# Interface variants of a minibinder against a bacterial DinB family protein

Target, a bacterial DinB family protein: MNNEYLRHTLATINYRFQKSVRNAEDSFGGFSLGKGSRSTNEIIHHMYDVLSATRFFIEREQRKKGTPERLSLTLEIERFIAELKTLDKTLSDKELGIDYSKRLLQGPFSDILTHIGQISMLQRLNDGPIEREDFSSVDIKTGVL

Starting minibinder: SDSDVLFAFMAALRKAGIDPEAYTEDEAEDIARKFLKARGIKLSDDDIDNMVYFTRTTWDAGQ

Predicted complex (target, then binder):
């Protein structure tokens, strides 16, 4: 199986992300703590930027220049999830070297996981706390997104 | 490899204190082309664009 560890990481990101945005209404998209911190929409938009940049570089695909458009919370969530599925397909078709894989983990994938934690904290601060879970025991399967 | 070039470019920007988001996409591309020329490295226009896009999006400047 090509890139099994990276693809399992994508499945983990998908699981944690969907939990972090569970029950969120569009009004949560504008929620922020101020002081230059990102709002929820800005966080998810950034996560999409990072994920799509990773995929375009791996695929060597021509992309439309410019910053992707800003969307509502619901559409930012859907676009990010769709990008996860697309990158998983790319990784199923193209094996990466171990040094490349380490850089993707330490860079873009860790950044995305950090931001999922930020979203979960914002949910709690916006009176929508996410239930506790032992993530180590969740049956996360590679390629199930 | 192409990934080695990307991460060398990002390391060079960090060492020089260059913020790739402080420039337009075209200006950042020009910086990338100068980097490649100085090292005798040839990449396609799409690979250069993707390198610049990856660099600009993964630069975490104060979030």
């Amino acid at each position: 199986m090509n890139n099994e560890y990276l693809r399992h990481t994508l499945a983990t990101i998908n699981y944690r992300f969907q939990k972090s945005v569970r029950n969120a209404e569009d009004s949560f998209g504008g929620f922020s703590l101020g002081k230059g911190s990102r709002s929820t929409n800005e966080i998810i938009h950034h996560m999409y930027d990072v994920l799509s940049a990773t995929r375009f570089f791996i695929e060597r695909e021509q992309r439309k220049k410019g910053t992707p458009e800003r969307l509502s919370l619901t559409l930012e969530i859907e676009r990010f999830i769709a990008e996860l599925k697309t990158l998983d397909k790319t990784l199923s078709d193209k094996e990466l070297g171990i040094d490349y894989s380490k850089r993707l983990l330490q860079g873009p994938f860790s950044d995305i996981l950090t931001h999922i934690g930020q979203i979960s904290m914002l949910q709690r601060l916006n009176d929508g706390p996410i239930e506790r879970e032992d993530f180590s025991s969740v049956d996360i399967k590679t390629g199930v997104l | 490899s192409d990934s080695d070039v990307l991460f060398a470019f990002m390391a060079a920007l960090r060492k020089a204190g260059i913020d790739p988001e402080a420039y337009t996409e075209d200006e950042a591309e020009d910086i990338a082309r100068k980097f490649l020329k100085a090292r005798g490295i040839k990449l396609s226009d799409d690979d250069i664009d993707n390198m610049v896009y990856f660099t600009r999006t993964t630069w975490d400047a104060g979030q």

All structures and binding effects were computed, and none was measured.

## F7→W and N50→E

The F7→W, N50→E variant was predicted to be affinity-reducing relative to the starting design, which remained the parent. Binder F7, in helix 1, had rested against target Y100 and R103. Binder N50, in helix 3, had hydrogen-bonded to the backbone of target F56 and E61 while lying against F56 and F57. The variant could not be placed reliably on the target, and neither swap could be singled out.

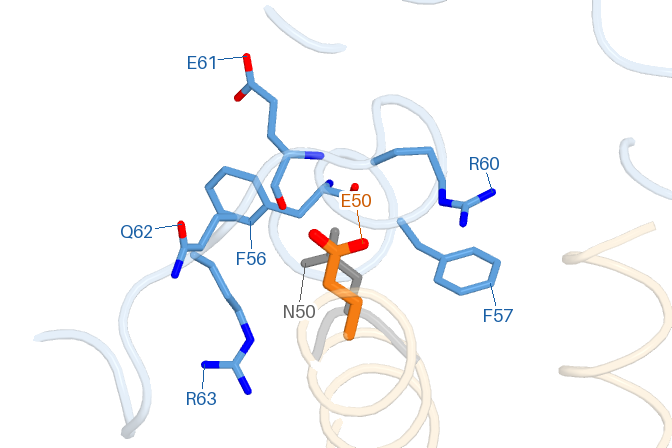
N50→E near target F56, F57 and E61, with the old side chain in gray, the new one in orange and target residues in blue. Here and below, any dashes link polar atoms that lie close in one sampled model; the text goes by what most predictions agree on, which may be fewer bonds.

## D2→L

For D2→L, predicted affinity was higher than the parent's, and the swap was carried forward. Binder D2, in helix 1, had formed a salt bridge with target R60. Leucine gave up the charge pairing but stayed against R60 and also reached target F57. Covering that aromatic ring was probably worth more than the salt bridge.

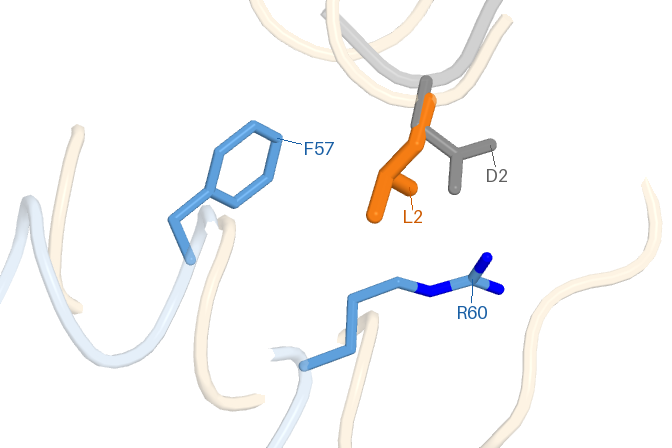
D2→L beside target F57 and R60.

## M51→I and F54→Y

The M51→I, F54→Y variant was modelled as a compromised binder and was dropped. In helix 3, binder residue 51 only grazed target F57 before and after. Binder F54 had sat against target A53, T54, L104 and P108; tyrosine kept A53 and T54 but exchanged the others for F57. Its hydroxyl may have suited this largely nonpolar patch poorly, although the swaps were not separated.

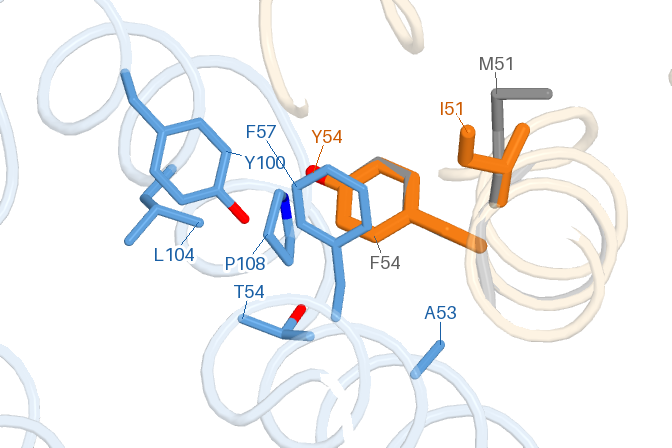
F54→Y and M51→I with target A53, T54, F57, L104 and P108.

## Y53→V and F54→W

The computed effect of Y53→V with F54→W was strongly unfavorable for binding, and the parent was kept. Binder Y53 had hydrogen-bonded to target D49 and leaned on target A53 and R63, next to the patch covered by binder F54. No dependable model of the complex emerged. Removing one ring while enlarging its neighbor plausibly spoiled the fit of helix 3.

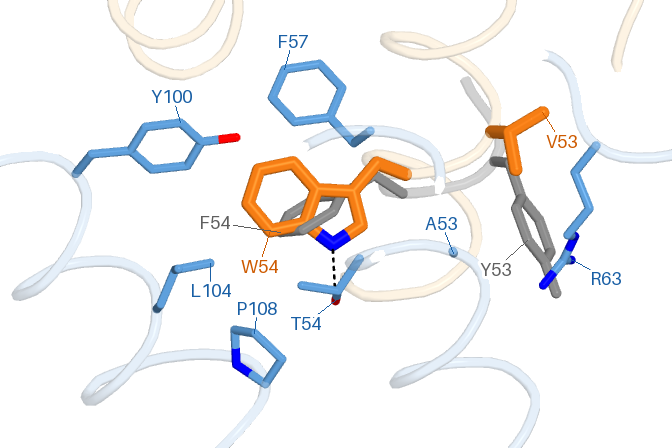
Y53→V and F54→W with target A53, T54, R63, L104 and P108.

## D49→Q and M51→Y

In the computational screen, D49→Q with M51→Y was predicted to weaken binding greatly and was not retained. Binder D49 had formed a salt bridge with target R63, whereas binder M51 had scarcely reached target F57. The variant's position on the target was uncertain, so its contacts offered no explanation.

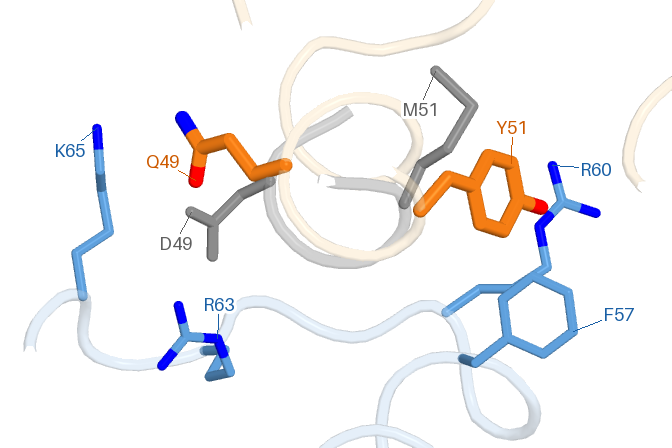
D49→Q and M51→Y near target F57, R60, R63 and K65.

## N50→H

The prediction for N50→H was affinity-reducing, so asparagine stayed. Histidine touched more of the target, adding R60, E61 and R63 to F56 and F57. It kept the hydrogen bond to the backbone of target E61 but lost that to F56. The small amide, able both to donate and to accept hydrogen bonds, apparently matched this backbone in a way that broader contact could not replace.

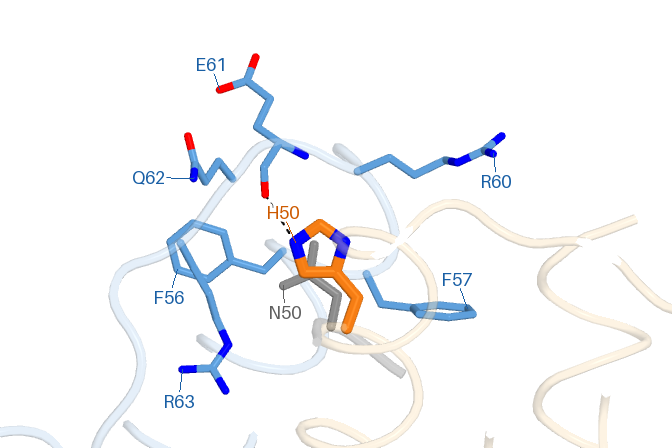
N50→H among target F56, F57, R60, E61 and R63.

## E25→L

With E25→L, computed affinity was similar to that of the parent, which was retained. Binder E25, in helix 2, had made a salt bridge with target R63 and a hydrogen bond to the backbone of target G66. Leucine merely brushed R63. These polar links to a target loop seemed to contribute little overall, perhaps because water competed for them.

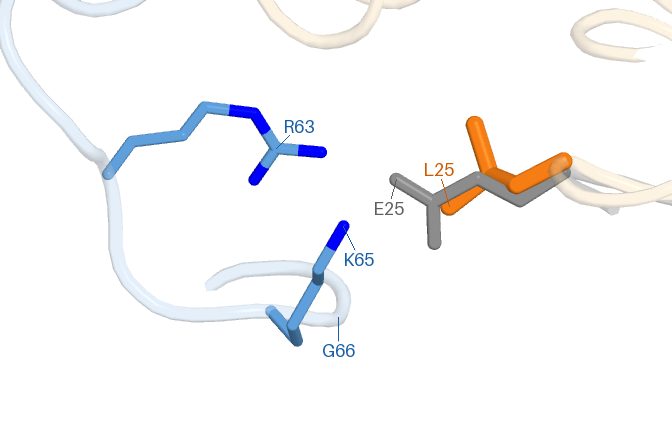
E25→L beside target R63, K65 and G66.

## E25→Q and N50→F

The E25→Q, N50→F variant behaved in the predictions as a severely compromised binder and was discarded. It had no reliable bound arrangement. Glutamine removed the charge that had paired with target R63, and a phenylalanine side chain could not hydrogen-bond to the backbone of target F56 or E61. The earlier single swaps pointed to binder position 50 as the likelier cause, without proving it.

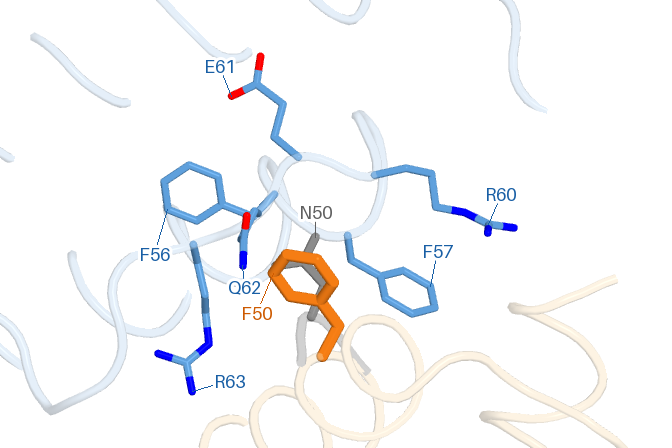
N50→F near target F56, F57 and E61.

## D47→Y

The modelled effect of D47→Y was unfavorable for binding, leaving the parent in place. Binder D47, in helix 3, had formed a salt bridge with target R60. Tyrosine lay against target F57 instead, and binder L2 lost its own contact with that ring. The swap thus appeared to sacrifice a charge pair only to displace a useful nonpolar contact.

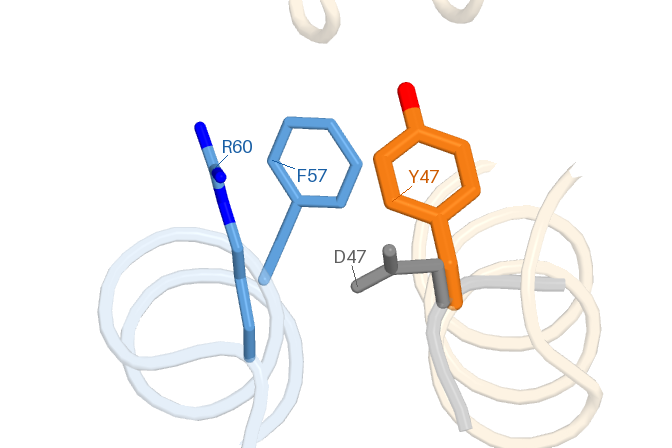
D47→Y with target F57 and R60.

## F7→Y and D49→S

Together, F7→Y and D49→S were predicted to strengthen binding greatly, and this variant became the parent. Binder Y7 rested on target Y100 and R103, as phenylalanine had, while binder S49 replaced the salt bridge to target R63 with a hydrogen bond. Nearby, binder N50 gained contact with target R63 and binder Y53 with target S52, and binder F54 left target L104. The smaller serine may have let helix 3 settle differently, but these modest shifts did not clearly explain so large a gain, and neither swap was tested alone.

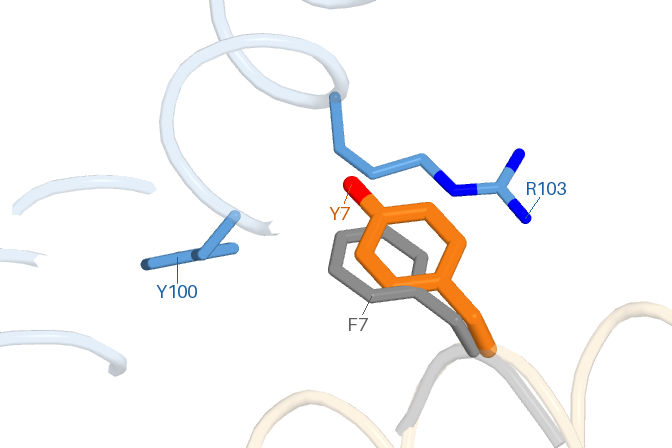
F7→Y beside target Y100 and R103.

## L2→W and S49→Y

The pair L2→W and S49→Y was computed to be strongly affinity-reducing and was rejected. Binder W2 stayed against target F57 and R60 and added a hydrogen bond to the F57 backbone. Binder Y49 extended along target R63 and K65 and bonded to the G66 backbone, while binder E25 lost its links to those same residues. Crowding by either large ring may have outweighed the new contacts.

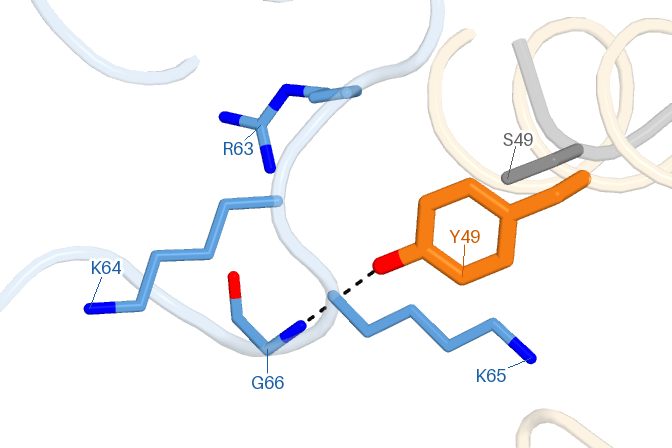
S49→Y with target R63, K64, K65 and G66.

## E25→R and D46→N

For E25→R with D46→N, expected affinity was lower, and the parent stood. Binder N46 kept the contact with target Q62 and added a hydrogen bond to the backbone of target R60. Binder R25, however, brought a positive charge close to target R63. The salt bridges from binder D26 and E29 to target K65 disappeared, as did the bond from binder S49 to R63. Repulsion from this basic loop was a plausible cause.

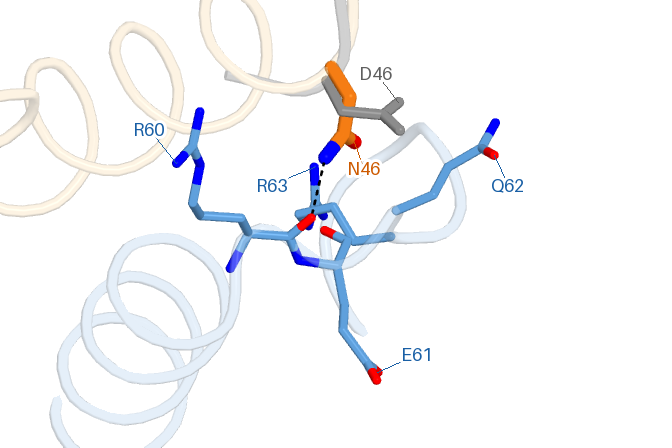
D46→N near target R60, E61, Q62 and R63.

## D46→I and T57→A

The D46→I, T57→A variant was modelled as an improved binder and became the parent. In helix 3, binder D46 had contacted only target Q62, whereas isoleucine lay along R60, E61 and Q62. Binder A57 kept threonine's contact with target D49 but not with V50 or A53. Binder Y53 gained packing against target D49 and a hydrogen bond to target S52, while binder S49 and N50 released target R63. Either wider coverage of the loop or closer seating of the helix could have accounted for the gain.

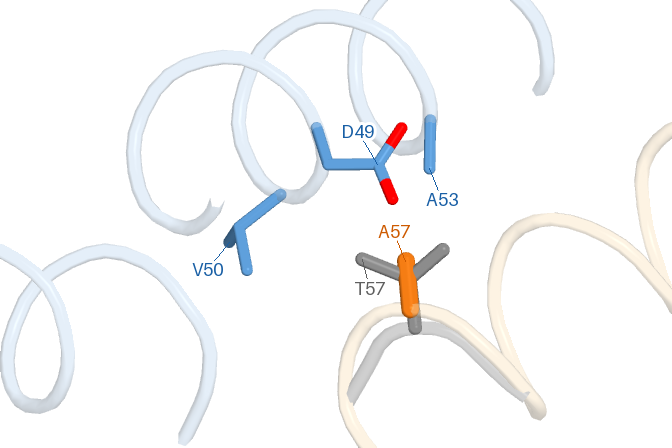
T57→A beside target D49, V50 and A53.

## L6→H

The predicted effect of L6→H was unfavorable for binding, and leucine was kept. Both side chains reached from helix 1 to target F57. With histidine, binder S3 and D4 gained polar links to target R103, but binder Y7 lost contact with target Y100. The more polar ring was probably a poorer partner for F57, and the new links evidently did not compensate.

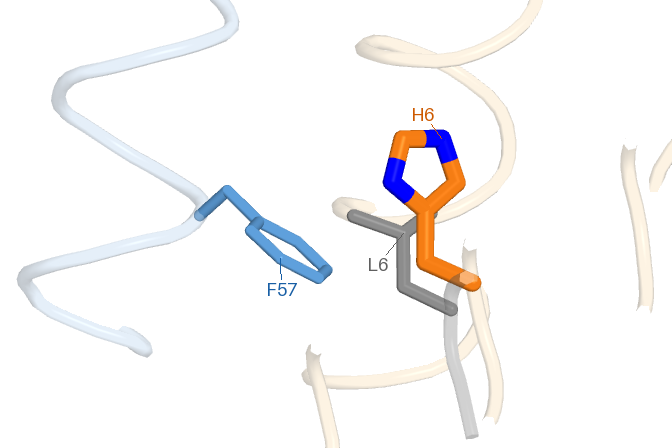
L6→H next to target F57.

## D47→E and F54→T

In the screen, D47→E with F54→T was predicted to weaken binding and was set aside. Binder E47 preserved the salt bridge with target R60. Binder T54 hydrogen-bonded to the backbone of target A53 but no longer covered target A53, T54 and P108, and binder Y53 lost its bond to target S52. Loss of the phenyl ring was the more likely cause, though it was not isolated.

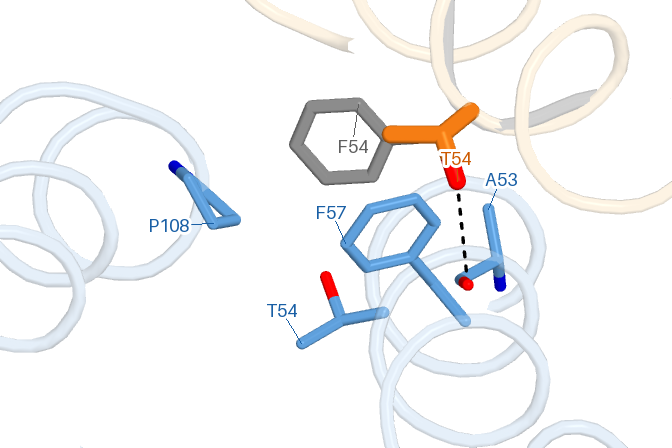
F54→T with target A53, T54, F57 and P108.

## I46→T

The I46→T swap was predicted to be affinity-neutral, and the parent was unchanged. Threonine touched only target E61, giving up R60 and Q62. Isoleucine's wider reach over this loop therefore seemed dispensable, which cautioned against crediting it with the earlier gain.

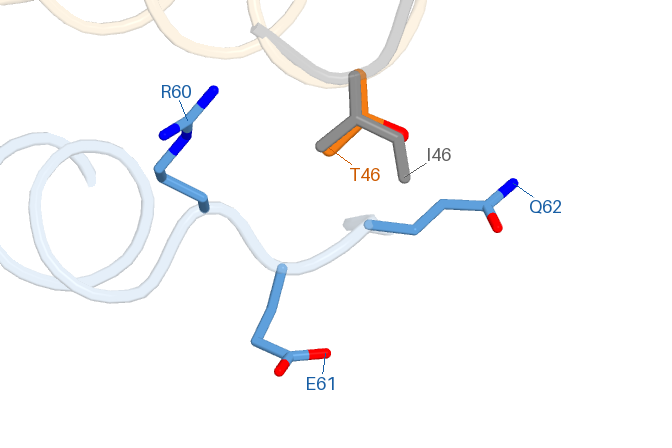
I46→T beside target R60, E61 and Q62.

## S3→E and I46→V

For S3→E with I46→V, modelled affinity was similar to the parent's, and neither swap was adopted. Binder E3 lay against target Y100 as serine had. Binder V46 retained target E61 and Q62 but not R60, and binder D60 gained a salt bridge with target R38. Both positions appeared tolerant, unless opposing effects cancelled.

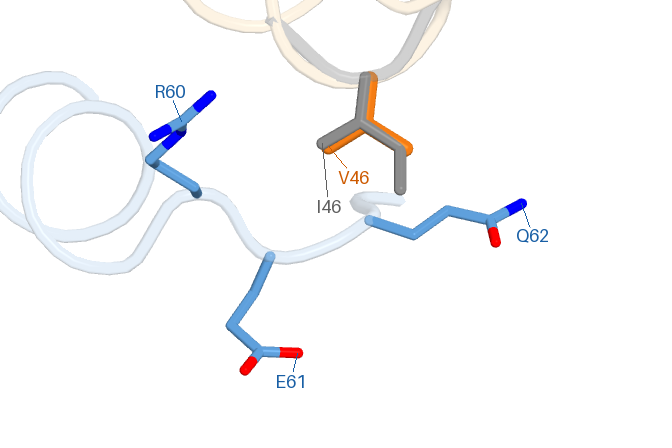
I46→V near target R60, E61 and Q62.

## L2→F and Y7→W

The L2→F, Y7→W variant behaved computationally as a compromised binder and was not kept. Binder F2 still met target F57 and R60, whereas binder W7 held target R103 but lost Y100. Target F57 gained binder S3 and F54 as neighbors and lost binder N50, and binder I46 left target R60. The larger rings may have disturbed the packing of helices 1 and 3, with the share of each unresolved.

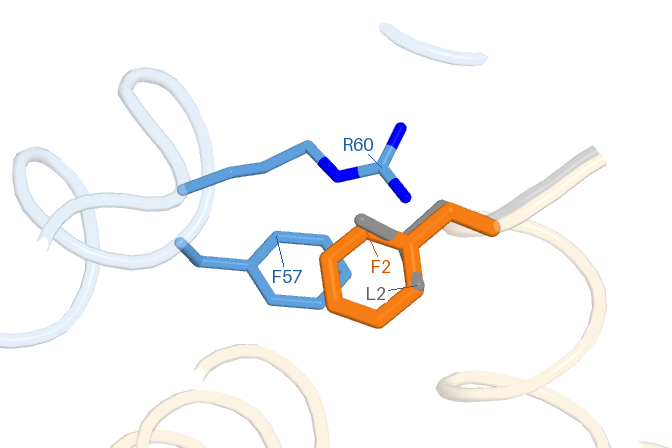
L2→F with target F57 and R60.

## D2→L, F7→Y, D46→I, D49→S and T57→A combined

The best design carried these five swaps. It was predicted to bind far better than the starting design, and its interface was modelled with confidence.

Final sequence: SLSDVLYAFMAALRKAGIDPEAYTEDEAEDIARKFLKARGIKLSDIDISNMVYFTRATWDAGQ

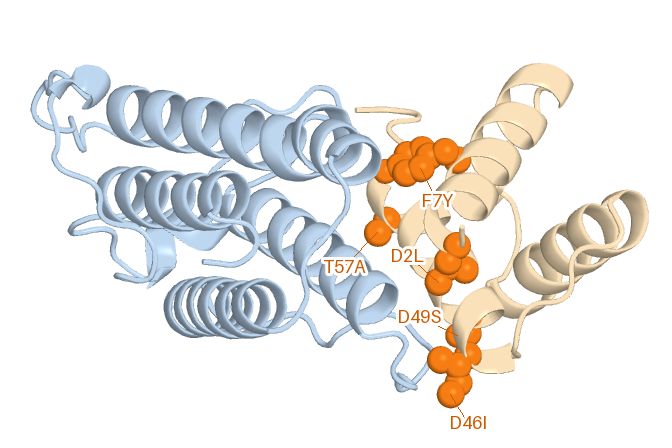
The final complex, with the target in pale blue, the binder in pale orange and side chains that differ from the start as orange spheres.

The predictions favored an interface centered on binder helix 3. This meant asparagine at position 50 for the backbone of target F56 and E61, tyrosine at 53 for hydrogen bonds to target D49 and S52, phenylalanine at 54 over target A53, T54 and P108, and an acidic residue at 47 facing target R60. In helix 1, they favored leucines at 2 and 6 around target F57. Binder Y7, against target Y100 and R103, was favored jointly with the small S49, and binder A57 jointly with I46, although threonine or valine served about as well at 46.

Acidic residues on binder helix 2 faced target R63 and K65, but the charge at binder position 25 was dispensable. The predictions disfavored histidine at binder position 6, tyrosine at 47, and every variant that replaced binder N50 or F54. On the evidence of paired swaps only, they also argued against a positive charge at binder position 25, aromatic rings at 2, 49 or 51, tryptophan at 7 and valine at 53.